A stretch of protein rich in prolines is awkward to grip, since proline offers a small nonpolar ring but no backbone NH for hydrogen bonding. This site on an NAD(P)/FAD-dependent oxidoreductase from Burkholderiales posed that problem, with nonpolar side chains, accessible backbone and acidic residues all to be accommodated around one such loop.

Target sequence: MPTDQPSSNSDLNTSASSAADAAPLPAQVDAIVIGGGPAGLTAALYLARFRRSVLLLDAAQSRLSKIPRSHNYPGFTEGVTGSDLLAMLREQTLRYPVHTAAVHVDSVQRREGGFEVGWAGGSARARQLLLATGVTDIPPSMPYVLEALRAGMLRYCPVCDGYQAIDQAVGIIADSEAGVGEALYLRHFTPHITLFMEQGAAALSEGARRRLAEAGIAWADEPIGSIRHWEGRITVHHGKRETVCDSLYCALGLEIHTGLAQQLGAKTDDDGYLVVDSHHATSVPGLWAAGDVSQGLNQITVAMAGAAIAAAAMHRRL

Starting minibinder, 65 residues: MTEEQEKKLEKVMELFEKEGQSPFKLAIKKLKKAGDFEKAKKFAMHQLEYLSEDAKKEGKKILES

Predicted complex (target, then binder):
Amino acid sequence: MPTDQPSSNSDLNTSASSAADAAPLPAQVDAIVIGGGPAGLTAALYLARFRRSVLLLDAAQSRLSKIPRSHNYPGFTEGVTGSDLLAMLREQTLRYPVHTAAVHVDSVQRREGGFEVGWAGGSARARQLLLATGVTDIPPSMPYVLEALRAGMLRYCPVCDGYQAIDQAVGIIADSEAGVGEALYLRHFTPHITLFMEQGAAALSEGARRRLAEAGIAWADEPIGSIRHWEGRITVHHGKRETVCDSLYCALGLEIHTGLAQQLGAKTDDDGYLVVDSHHATSVPGLWAAGDVSQGLNQITVAMAGAAIAAAAMHRRL
Amino acid sequence: MTEEQEKKLEKVMELFEKEGQSPFKLAIKKLKKAGDFEKAKKFAMHQLEYLSEDAKKEGKKILES
């Protein structure tokens, strides 16, 4: 029966909003999704549309929110900021009955019929668990590092934005020979590359130097002393010299957030990523993973695709 | 790295964590594991500007004591 009584609609809105904000979390759901980035939100969206009960647990520290603008996420002719994309994904997902909590999950354990996850002040159970806990990039030692990131002068991901490095003077900071691979990748976009090993060129093997020379890539002999940015330029001081770059790629590694999976004995590869099969199942039955925490390519589209695959498989197993 | 230096870095790491600056905490942790206190201290000092004024003062006190 539709009603034309404005006061009853106002009361319902107030009561529903208050009840939703104050309602305790469900003690048990079909699936718990840990991590509220693109993988976690996509998985929650799919599972909720399959009419499964879903609890999304997120510490609100998504790597996506830190991206100034993505130009390689399809559907956005002018690119999309990371914060806008995250907000759109959350809005879409939360149109469905997805339970959420802003918590840092610190424990998981197997229980009959599924899993129990815990955080300070609470716990919940699920029949299946999806990890979408992502990674954290290790920033360089420099003042005003976040400003350099927001301005696009400091970057982590050549796959994401190597196009924006075309014909630029590009520096690469590294503490291992993984930086050689990043330099070779970026050489496709620009001939103006300088590799800065934090400890200096003594850290480069003869083979690494040969590969760099064959590719026409320069490297600094002296260790990095300091890095600064000013008026759209970024400068690396090394020895008694300064090298000015248009942009700087940071190859200092990342932390892969597999701690919860390791509590359950899930297998990781030699690089530290969770091992998953073609359905994104881990080596632990009932435990799934998607996004940057798992093997694959660390890209928003891949994270979402893996999450959709995992969610469909989880639904069939529920 | 001395036991005292290691404890200083651990205190600063907790400070960055409480202030929502996990990437800086993780970078300090990496430098601490490498055993290079002066490099870790230099890094941490650079990033104190991202902390609240009270936390910045506490961080300086820890690192300069």

All structures and effects on binding were computational predictions, not measurements. At the start, binder helix 2 lay against target T136, P139, V145 and L146, while helix 3 followed the target from P140 to E147.

## Trial 1: Y50L

Y50L, in binder helix 3, ranked level with the start. Tyrosine had rested against target Y144, L146 and E147, hydrogen bonding to E147 and the backbone of V145 and L146. Leucine, lacking the ring and hydroxyl, touched only L146. The binder shifted, its L26 reaching target I138 and its K30 replacing K39 as the partner of target E198, which may have compensated. The mutation was not kept.

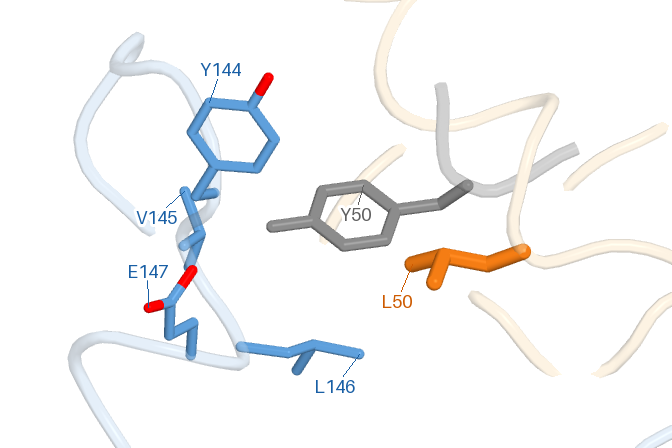
Y50L beside target Y144, V145, L146 and E147, with the old side chain gray, the new one orange and target residues blue. Only one of the repeated predictions is pictured each time, with dashes for its possible hydrogen bonds; a bond that most other predictions lack is treated as absent in the text.

## Trial 2: L26K

Predicted binding was essentially unchanged by L26K in helix 2. Leucine had contacted target T136 and E255; lysine kept E255, lost T136 and hydrogen bonded to H257. This looked like an even trade of packing for a polar contact, and leucine stayed.

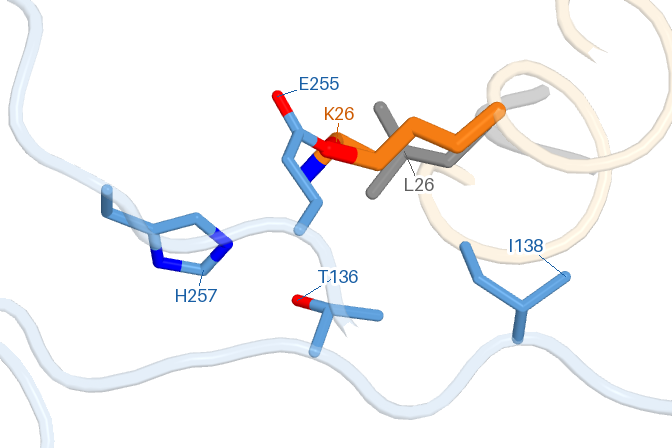
L26K with target T136, I138, E255 and H257.

## Trial 3: K42H

K42H, in helix 3, made no appreciable difference to the ranking. Lysine had donated a hydrogen bond to the backbone of target G225, whereas the shorter histidine found no lasting partner. That bond apparently contributed little. The start remained the running best.

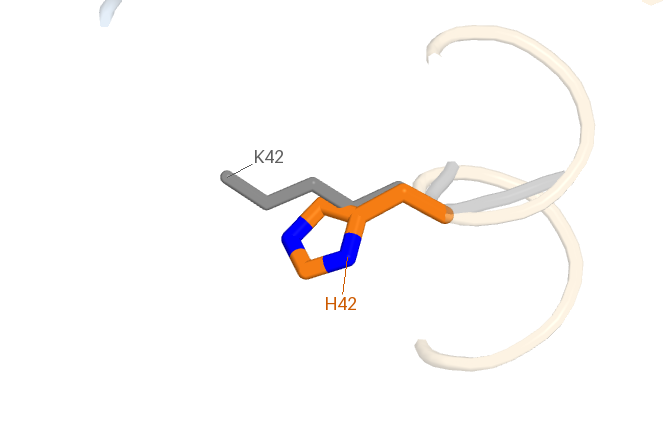
K42H, with the old binder laid onto the new pose and no target residue near enough to draw.

## Trial 4: Y50M

Y50M was predicted to impair binding and was dropped. Methionine could not reproduce tyrosine's hydrogen bonding around target V145 to E147, and the binder could no longer be placed reliably. Since leucine had been tolerated without those bonds, methionine's flexible, unbranched shape may have mattered too.

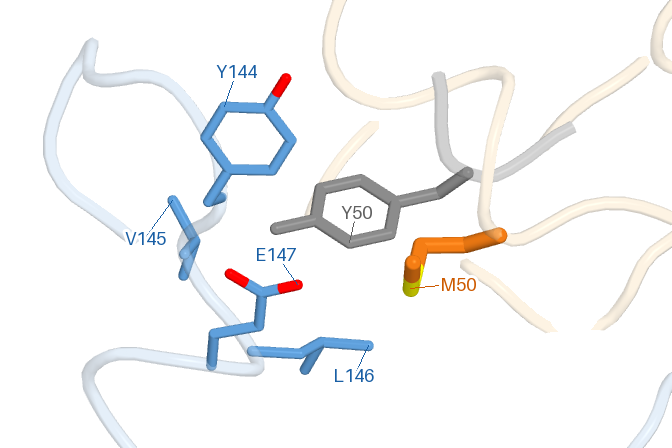
Y50M with target Y144, V145, L146 and E147.

## Trial 5: F24W

With F24W in helix 2, the design ranked lower than the start. Phenylalanine had fitted against a nonpolar patch of target P139, V145 and L146. The larger indole may have crowded it, although the resulting complex was too uncertain to show this. Phenylalanine was retained.

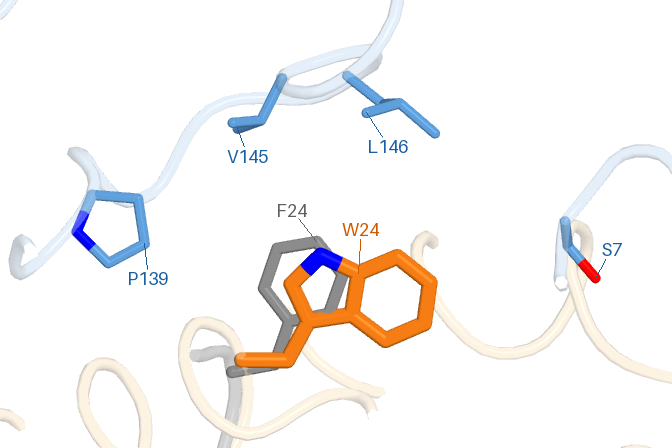
F24W with target S7, P139, V145 and L146.

## Trial 6: P23W

The modelled interaction got weaker with P23W, one position earlier. Proline's compact ring had sat against target T136 and P139, and tryptophan gave no dependable binding arrangement. Added bulk or the loss of proline's backbone constraint could have been responsible. Proline stayed.

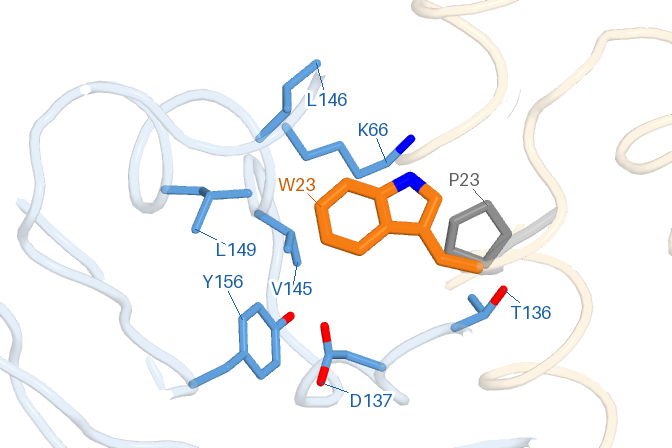
P23W with target residues including T136, D137, V145 and L146.

## Trial 7: F24V

F24V ranked about the same as the start. Valine lost phenylalanine's hold on target P139, V145 and L146. Elsewhere, binder L26 gained target I138 and binder K30 paired with target E198, while other lysine contacts lapsed. Together with F24W, this suggested that the position tolerated shrinking more readily than growth. Valine was not adopted.

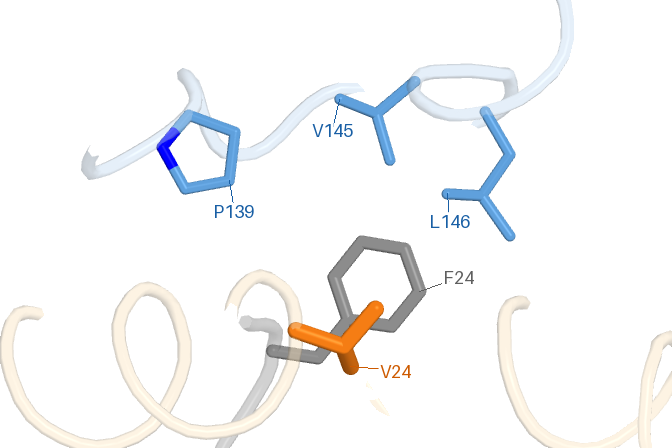
F24V with target P139, V145 and L146.

## Trial 8: K30Y

K30Y, in helix 2, ranked worse and was discarded. Lysine had formed a salt bridge with target D175 and a hydrogen bond to the backbone of L252. With tyrosine, the binder's position became uncertain, plausibly because a neutral ring could not replace a positive charge beside the carboxylate.

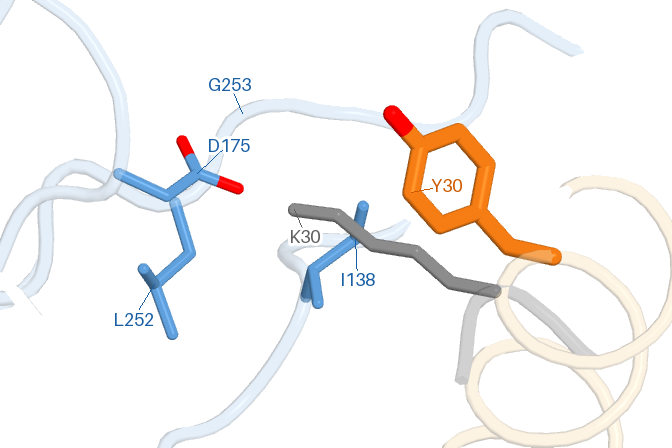
K30Y with target I138, D175, L252 and G253.

## Trial 9: H46Q

H46Q, in helix 3, was predicted to improve binding greatly and became the running best. Histidine had lain against target M142 and P143; glutamine kept only P143. Binder K30 took over the salt bridge to target E198 from binder K39 and released the target L252 backbone, while binder F24 lost target P139. A flexible amide may have suited the loop better than a ring, but the contacts did not explain so large a gain.

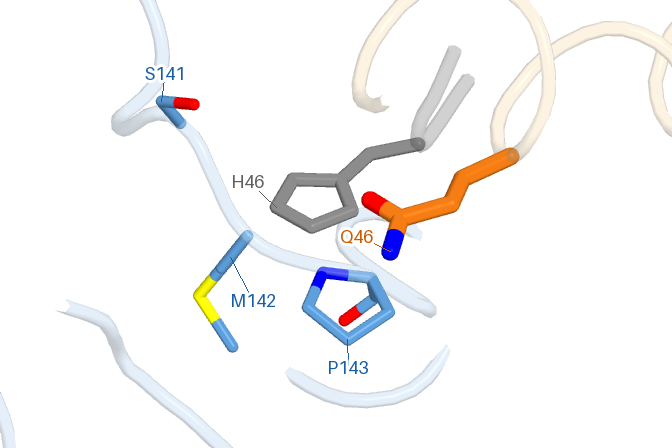
H46Q with target S141, M142 and P143.

## Trial 10: L31Y

Adding L31Y in helix 2 made the modelled interaction much stronger, and L31Y/H46Q became the running best. Leucine had only grazed target S141, whereas tyrosine hydrogen bonded to target E198, its reach and hydroxyl probably suiting that carboxylate. Binder Q46 exchanged contact with target P143 for a hydrogen bond to S141. Binder F24 and K42 engaged target P139 and G225 respectively, and binder E49 no longer sat close to the like charge of target E147. These adjustments may also have helped.

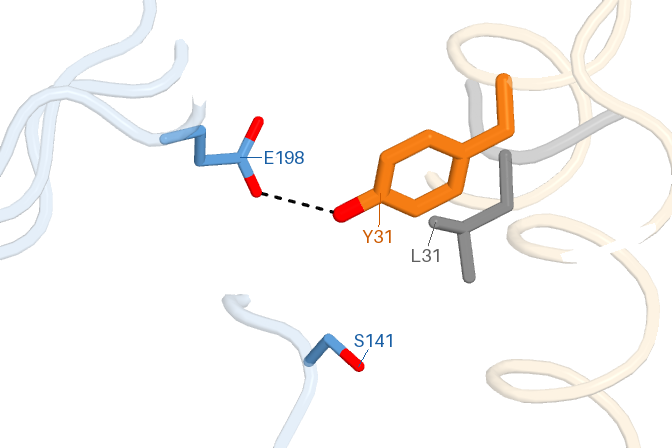
L31Y with target S141 and E198.

## Trial 11: Q47W

Q47W, in helix 3, ranked far lower than L31Y/H46Q. Tryptophan preserved glutamine's hydrogen bond to the target M142 backbone, but neighbouring binder Q46 lost target S141 and M142, and binder K42 lost target G225. The bulky ring seemed to unsettle helix 3, outweighing new helix 2 contacts with target I138 and S141. Glutamine was kept.

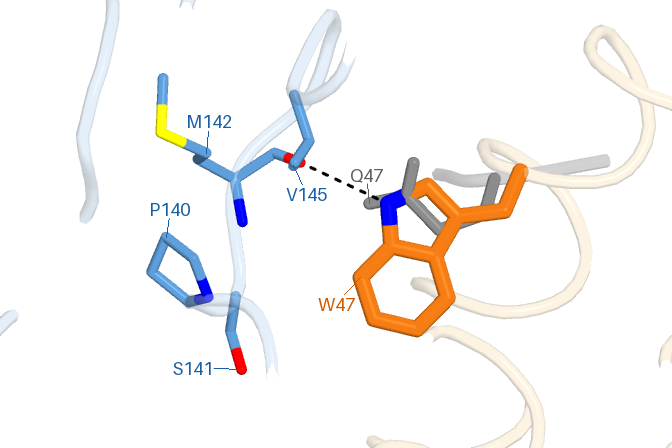
Q47W with target P140, S141, M142 and V145.

## Trial 12: Q47E

Q47E was predicted to impair binding severely and was also rejected. No trustworthy placement of the binder emerged. Glutamate is close to glutamine in size, but its charged side chain cannot donate a hydrogen bond. Losing the link to the target M142 backbone, or pressing a charge against the loop, was a likely cause.

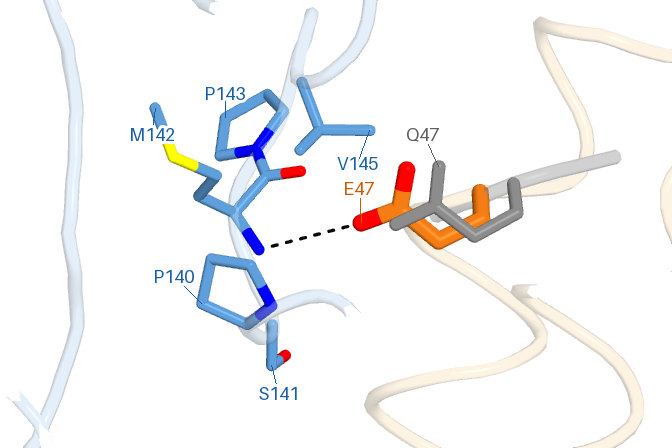
Q47E with target P140, S141, M142, P143 and V145.

## Trial 13: L26Y

The ranking hardly moved with L26Y. Tyrosine retained leucine's contacts with target T136 and E255 and added H257. Binder K29 also formed a salt bridge with target E255, and binder Q46 touched target P143. The extra contacts brought no evident benefit, so the running best stood.

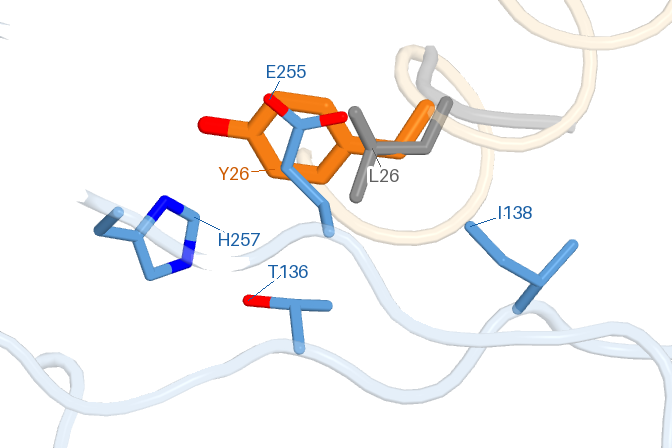
L26Y with target T136, I138, E255 and H257.

## Trial 14: F43M

F43M, in helix 3, left the modelled interaction much weaker and was not carried forward. Phenylalanine had covered target P140 and S141, while methionine merely brushed S141 and E198. A flat, rigid ring probably matched the proline and adjoining loop in a way that a flexible chain could not.

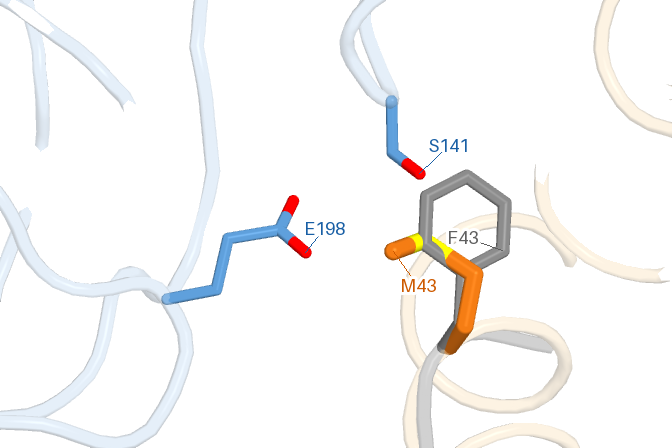
F43M with target S141 and E198, the old binder laid onto the new pose.

## The final design and the target's preferences

The best design overall was L31Y/H46Q, which ranked far better than the start and had a confidently predicted interface.

Final sequence: MTEEQEKKLEKVMELFEKEGQSPFKLAIKKYKKAGDFEKAKKFAMQQLEYLSEDAKKEGKKILES

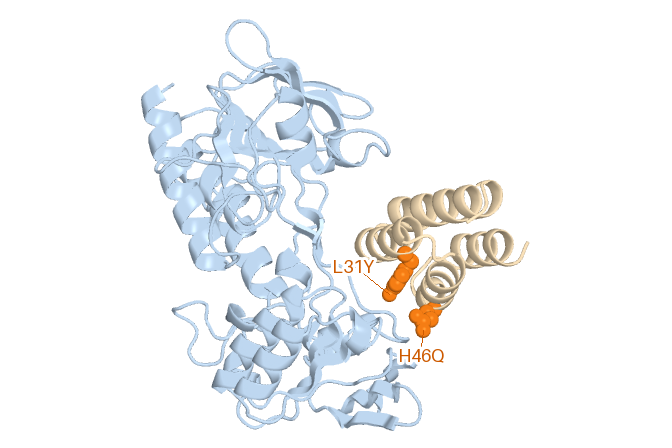
The final complex, with the target pale blue, the binder pale orange and the L31Y/H46Q side chains as orange spheres.

The predictions favored a close fit to target P140 through M142, with an aromatic ring at binder position 43 and neutral glutamines at 46 and 47 hydrogen bonding to the loop. Beside target D175 and E198, they favored a positive charge at binder position 30 and a tyrosine at 31. A compact proline suited position 23, and tyrosine suited 50, where leucine was tolerated with a shifted pose.

Binder positions 26 and 42 accepted the replacements tried, and 24 accepted a smaller nonpolar side chain. The predictions argued against tryptophan at 23, 24 or 47, a negative charge at 47, tyrosine in place of K30, and methionine in place of the rings at 43 and 50.